# Mutating a nanobody against a DUF1844 protein

The target is a DUF1844 domain-containing protein from unclassified Candidatus Latescibacteria.

Target sequence: MADKTKNNSSAEQNQALFVQLVTMLYSAAMQQMGKLVNPLTNKIEKNLEHAKLSIDMLSMVEEKTRGNLSDEEARFLADSLFQLRMNYVDEAKKTAEGEKEAPKEEKKAEK

Starting nanobody, numbered sequentially along its chain: EVQLVESGGGLVQAGGSLRLSCVASGIVGDEFVLAWYRQPPGNERDWVATIFDNRRIYADSVKGRFTVSRDNAKNTLYLQMNSLEPEDTATYYCWDDVFQIWGQGTLVTVSS

All structures and outcomes here are computed predictions, untested by experiment.

## Candidate 1

Q: How does the binder fare with V33→I in CDR1 and I57→T in CDR2?

A: It scores below the starting design, which remains the baseline. Binder V33 rests against target T23 and Y26, and I57 against target V19, E72 and F76. The candidate cannot be placed reliably, so crowding at 33 and lost hydrophobic contact at 57 are only possible causes.

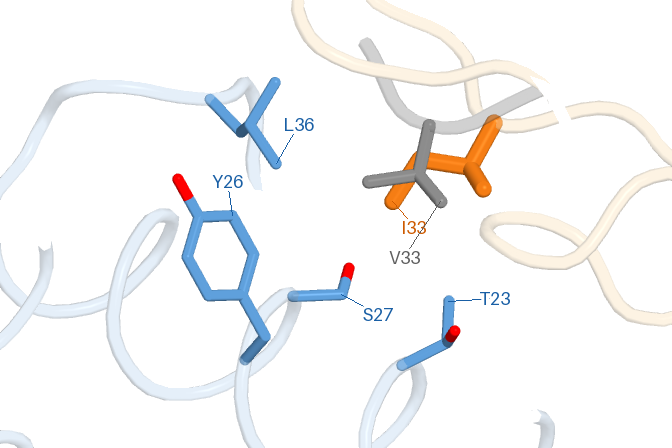
V33→I near target T23, Y26 and S27, with the old side chain gray, the new one orange and target residues blue. Dashes in these pictures mark polar contacts in a single prediction; the text goes by what most predictions agree on, which may be fewer bonds.

## Candidate 2

Q: What does F32→W in CDR1 do?

A: It is predicted to be tolerated, without displacing the baseline. Both rings only graze target L36, so the larger one seems to add little. Binder V33 loses its contact with target Y26 at no evident cost.

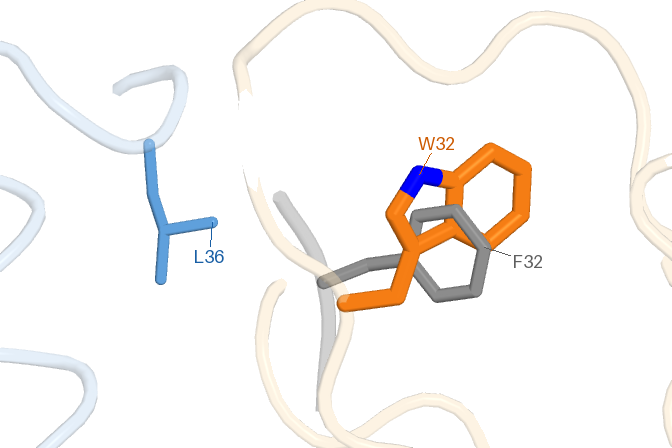
F32→W beside target L36.

## Candidate 3

Q: What follows from R55→Y in CDR2 with V98→D in CDR3?

A: Predicted binding is far weaker, and the pair is dropped. In the baseline, binder R55 forms a salt bridge with target D79, and V98 lies against target L36. No dependable pose emerges. Removing the bridge or putting a charge beside leucine could each be costly.

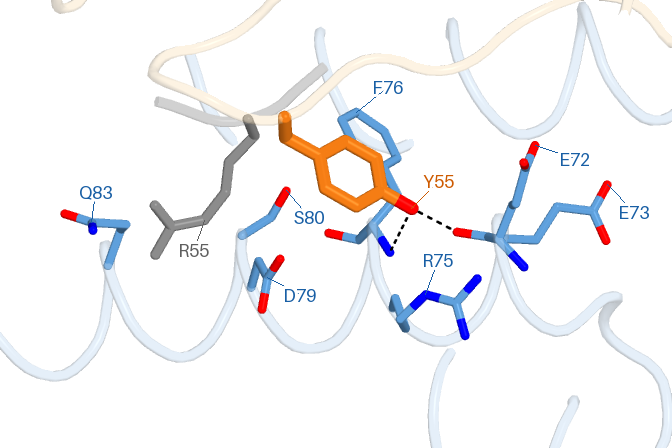
R55→Y near target F76, D79 and Q83.

## Candidate 4

Q: How do the CDR2 mutations R56→I and Y58→L compare with the baseline?

A: They score about level with it and are not kept. Binder position 56 hardly reaches target E72 with either side chain. Position 58 hydrogen-bonds to target Q15 through its backbone, which probably explains why leucine can replace tyrosine.

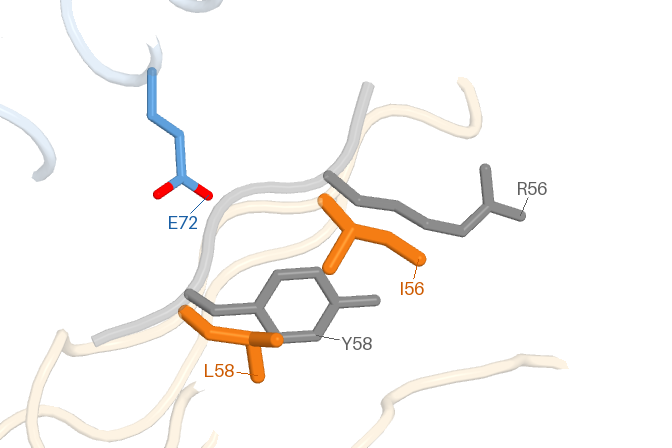
Y58→L and R56→I, shown with target E72.

## Candidate 5

Q: What happens with A59→E in CDR2 and F99→N in CDR3?

A: This is a poorer predicted binder, so the baseline stands. Binder A59 only brushes target Q15, whereas F99 covers V37 and P39 in a target loop. A small polar asparagine may suit that nonpolar patch badly, but the new pose is uncertain and either mutation could be responsible.

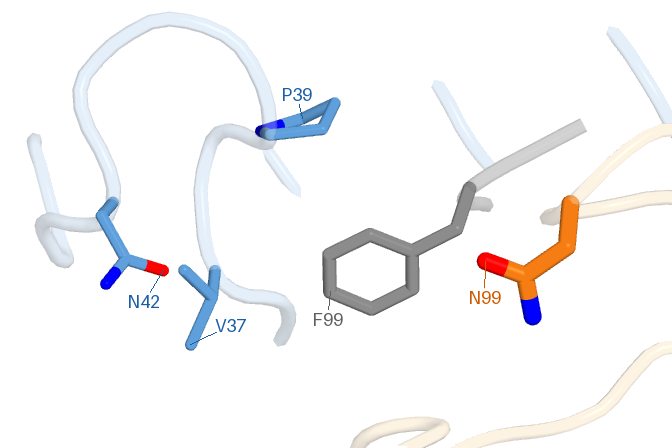
F99→N near target V37, P39 and N42.

## Candidate 6

Q: What is the effect of V98→Q in CDR3?

A: Predicted binding is essentially unchanged, and the baseline keeps valine. Glutamine preserves the packing against target L36, and its amide adds a hydrogen bond to the backbone of target V37. That bond may only repay the cost of taking the amide out of water.

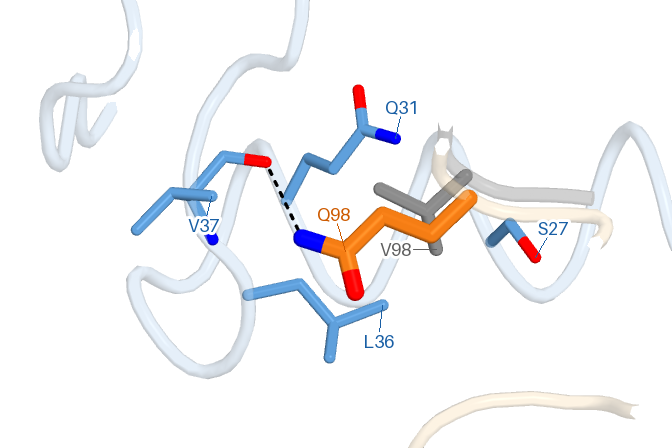
V98→Q beside target L36 and V37.

## Candidate 7

Q: How does the calculation treat F32→L in CDR1?

A: It is neither favored nor disfavored, and is not adopted. Phenylalanine's glancing contact with target L36 disappears, as does the packing of binder V28 against target V37. Neither contact appears essential.

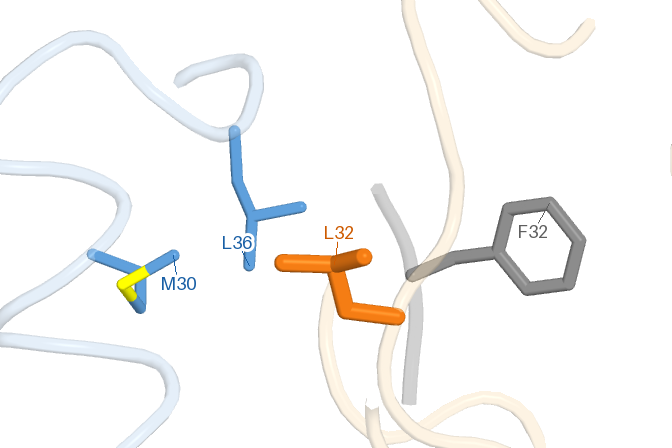
F32→L with target M30 and L36.

## Candidate 8

Q: What comes of combining F32→E in CDR1 with D53→N in CDR2?

A: The result is a better predicted binder, and both mutations enter the baseline. Binder E32 still only skims target L36. Position 53 trades packing and a hydrogen bond with target Q83 for a hydrogen bond to target Y26. Binder D60 gains a backbone hydrogen bond to target E12, while binder V28 leaves target V37. Removing a charge at 53 may help, but the mutations' effects cannot be separated.

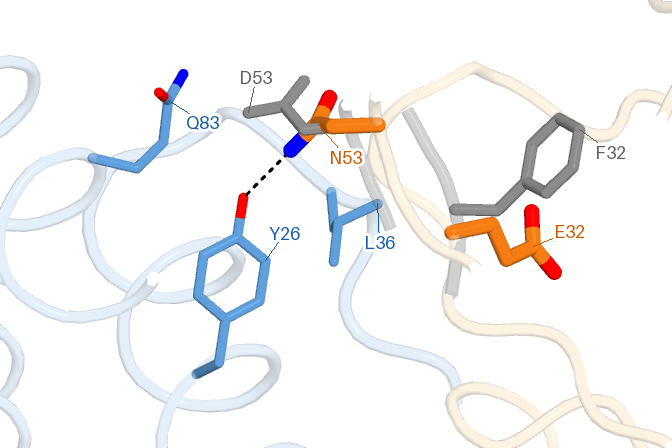
D53→N and F32→E with target Y26, L36 and Q83.

## Candidate 9

Q: Where does A59→P in CDR2 leave the design?

A: It scores about the same, so alanine stays. Proline keeps alanine's packing against target E12, and binder D97 gains contact with target T23. Backbone hydrogen bonds vanish from binder Y58 to target Q15 and from binder D60 to target E12 and Q15. The contacts do not explain why this costs so little.

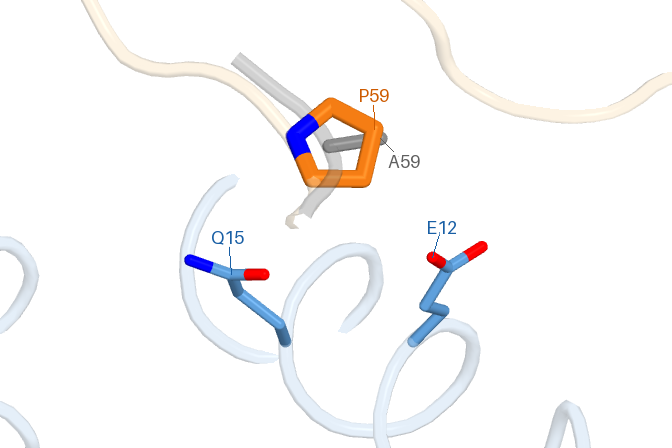
A59→P beside target E12 and Q15.

## Candidate 10

Q: What do the neighbouring CDR1 mutations E32→L and V33→Y do?

A: The calculation disfavors them, and neither is kept. Binder position 32 loses its faint contact with target L36. At 33, tyrosine holds target T23 but not Y26. Binder D97 gains target T23, but Y58, A59 and D60 lose contacts with target Q15 or E12. The bulky ring may shift the binder, although it is not tested alone.

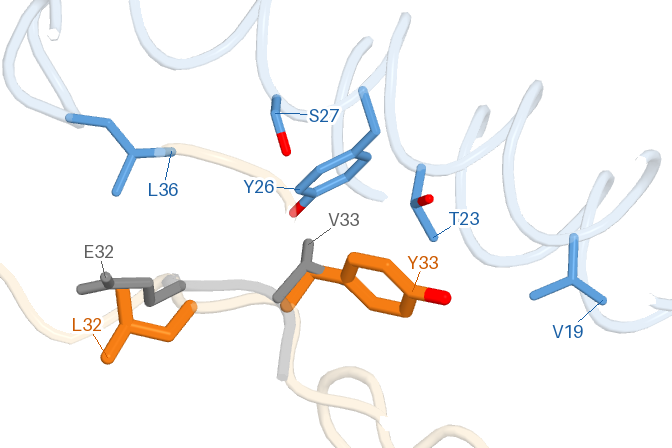
V33→Y and E32→L with target T23, Y26 and L36.

## Candidate 11

Q: How does N53→Y in CDR2 fare alongside V98→Q in CDR3?

A: Predicted binding is stronger, making this the new baseline. Binder position 53 gives up its hydrogen bond to target Y26 and lays its ring against target Q83. Binder Q98 keeps target L36, loses P39 and hydrogen-bonds to the V37 backbone. Binder E31 gains a backbone hydrogen bond to target Y26. Candidate 6 hints that the tyrosine matters more, but it tests glutamine on a different baseline.

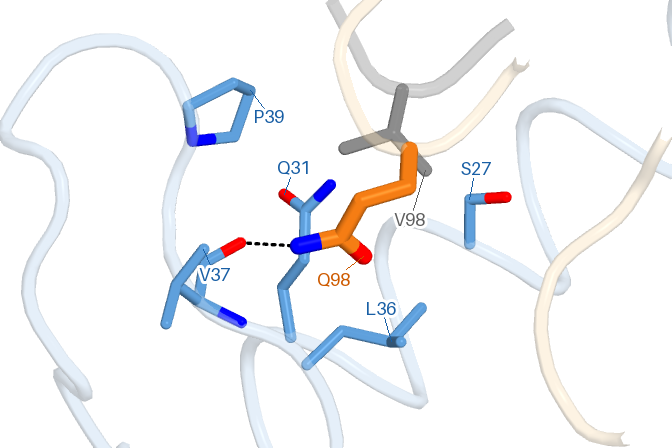
V98→Q near target L36, V37 and P39.

## Candidate 12

Q: What results from T50→Q in CDR2 and D97→N in CDR3?

A: The candidate scores far below the baseline and is discarded. Binder T50 sits against target V19 and F76, and D97 hydrogen-bonds to target S27. A longer polar residue may not fit at 50, or the charge at 97 may matter. Without a trustworthy pose, the cause stays open.

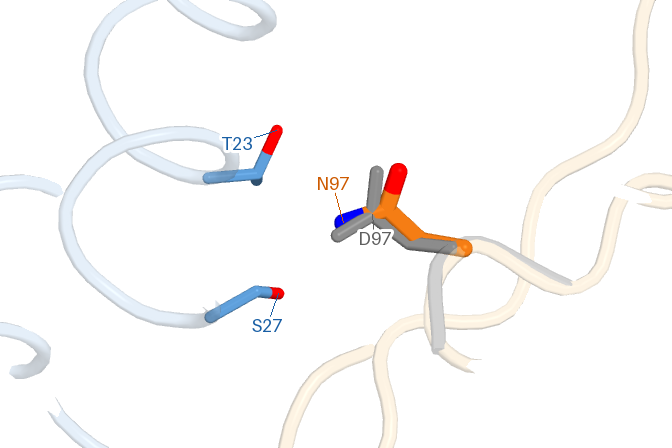
D97→N near target T23 and S27, with the candidate laid onto the baseline's pose.

## Candidate 13

Q: What about V33→T in CDR1 with Y53→P in CDR2?

A: The pair is predicted to be severely damaging, and the baseline holds. Binder T33 keeps target T23 but loses Y26, and P53 no longer reaches target Q83. Binder E31, T50 and F52 lose contacts with target Y26, V19 and S80 respectively, though Q98 gains target P39. Proline may distort CDR2, and threonine's hydroxyl may suit a packing site poorly.

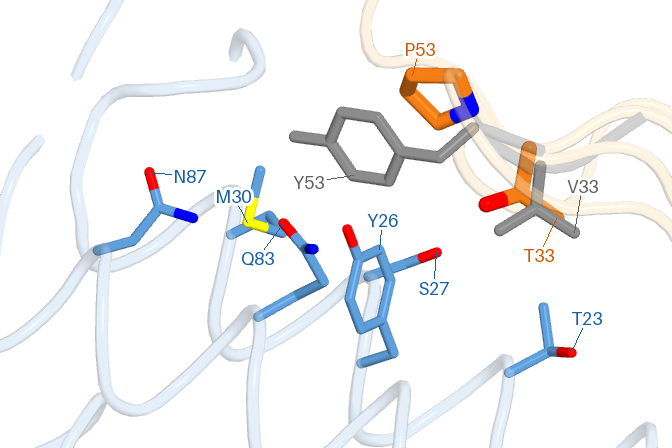
V33→T and Y53→P with target T23, Y26 and Q83.

## Candidate 14

Q: What does R55→Y in CDR2 do alone?

A: It is predicted to be advantageous and joins the baseline. The salt bridge to target D79 goes, but tyrosine still lies against D79 and adds packing and a hydrogen bond with target Q83. A ring bearing a hydroxyl seems to suit this helix better than a flexible charge. This points to V98→D as the likelier problem in candidate 3, though the baselines differ.

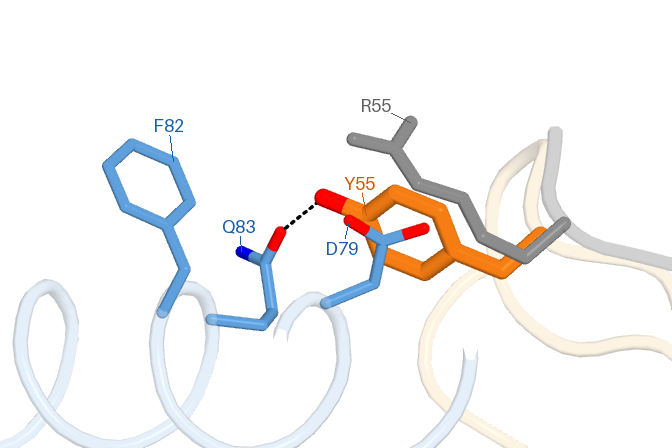
R55→Y beside target D79, F82 and Q83.

## Candidate 15

Q: How does F99→Y in CDR3 affect predicted binding?

A: It changes little, and phenylalanine is retained. Binder F99 packs against target V37 and P39, whereas tyrosine only grazes P39. That packing may therefore matter less than candidate 5 suggests.

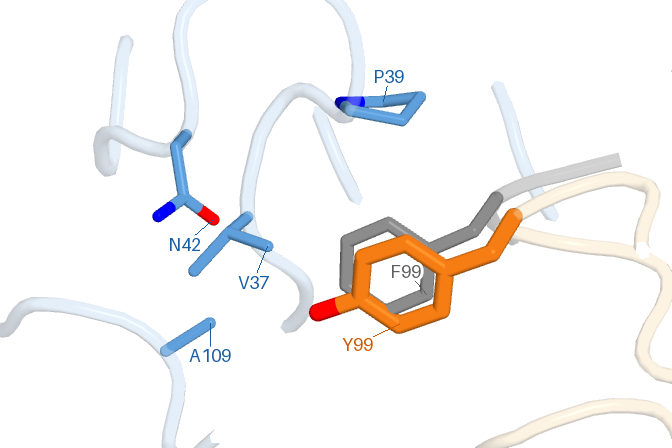
F99→Y near target V37, P39 and N42.

## Candidate 16

Q: How do V33→P in CDR1 and I57→Y in CDR2 perform together?

A: They make a poorer predicted binder and are set aside. Binder P33 retains target T23 and Y26. Binder Y57 keeps target E72 and F76 and adds R75 and D79, hydrogen-bonding to the latter, but loses V19. Binder T50 also leaves target V19, and Y58 and D60 lose backbone bonds to target Q15 and E12 respectively. The new contacts may not make up for uncovering V19, or proline may strain CDR1.

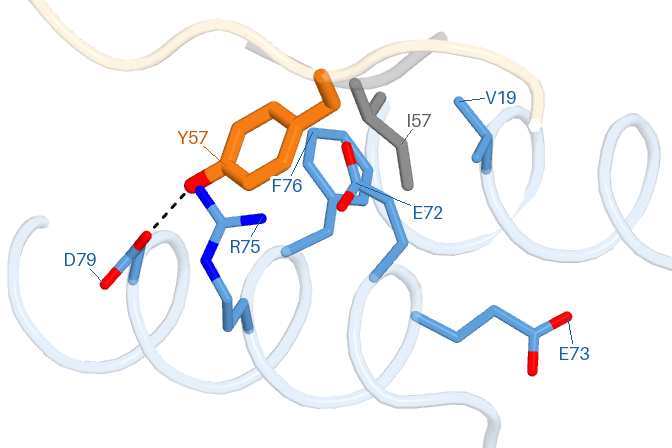
I57→Y among target V19, E72, R75, F76 and D79.

## Candidate 17

Q: What is the outcome of E31→V in CDR1?

A: Predicted binding is much weaker, so glutamate stays. Binder E31 packs against target M30 and L36 and makes a backbone hydrogen bond to target Y26, while valine makes no lasting contact. Binder D60 also loses its bond to target Q15, and K63 and F99 lose packing against target E72 and V37. The short, branched side chain probably lacks the reach or reshapes the loop, unsettling the wider interface.

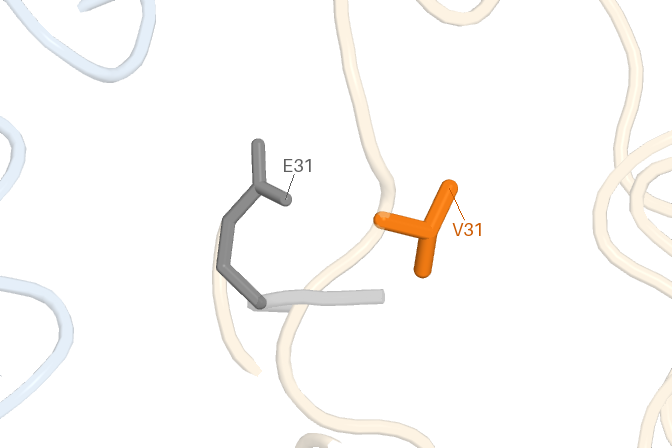
E31→V with the old binder laid onto the new pose and no target residue close enough to draw.

## Candidate 18

Q: What happens with R56→T in CDR2 and D97→F in CDR3?

A: The pair is predicted to be tolerated, leaving the baseline unchanged. Binder position 56 swaps a marginal contact with target E72 for a backbone hydrogen bond to target R75. Position 97 exchanges its hydrogen bond to target S27 for packing against T23, M24 and S27. Its charge thus seems dispensable, which casts more suspicion on T50→Q in candidate 12.

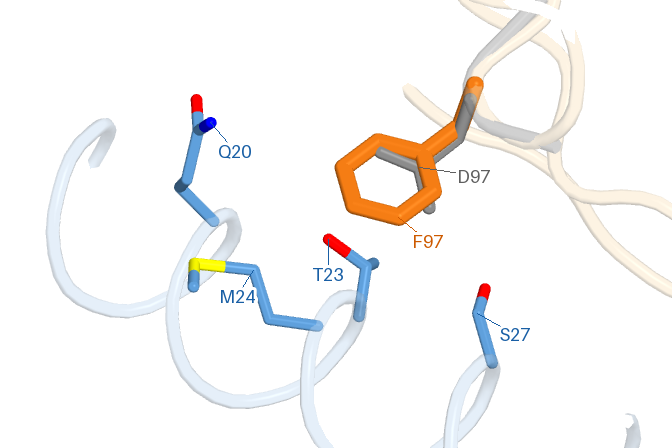
D97→F near target Q20, T23, M24 and S27.

## The final design

Candidate 14 is the best overall, carrying F32→E, D53→Y, R55→Y and V98→Q. It scores far above the starting design, and its interface is predicted with moderate confidence.

Final sequence: EVQLVESGGGLVQAGGSLRLSCVASGIVGDEEVLAWYRQPPGNERDWVATIFYNYRIYADSVKGRFTVSRDNAKNTLYLQMNSLEPEDTATYYCWDDQFQIWGQGTLVTVSS

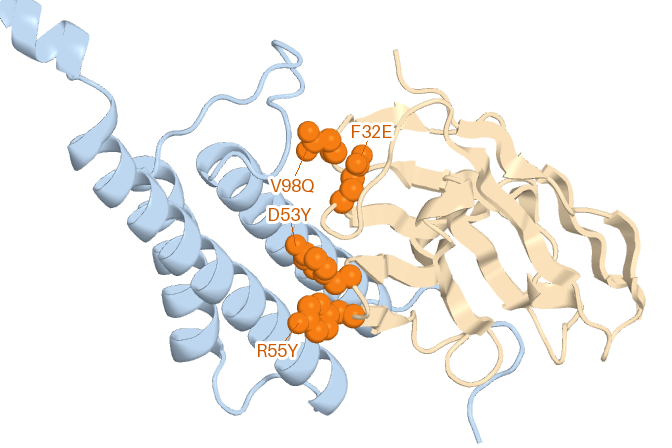
The final complex, with the target pale blue, the binder pale orange and side chains that differ from the start as orange spheres.

## What this target wants from a binder

Along the target helix bearing D79 and Q83, the predictions favor tyrosines at binder positions 53 and 55, with direct evidence for 55. Beside them, binder F52 spans target Y26, F76 and S80. Binder W47, T50 and I57 cover target V19, and the favored designs keep 50 small and 57 aliphatic.

In CDR1, the predictions strongly favor glutamate over valine at 31, against target M30 and L36. A compact valine appears to suit 33, though every replacement comes with a second mutation. In CDR3, binder position 98 accepts valine or glutamine against the target loop, 99 accepts phenylalanine or tyrosine, and 97 can either hydrogen-bond or pack at target S27.

The binder's framework adds hydrogen bonds from D60 and S61 around target E12 and Q15, and a salt bridge from K63 to target E72, none probed by mutating those residues. Binder positions 32, 56 and 58 tolerate quite different side chains.

The clearest change to avoid is E31→V. On the less direct evidence of paired mutations, the predictions also argue against aspartate at 98, glutamine at 50, proline at 53, replacing V33 or I57, and combining A59→E with F99→N.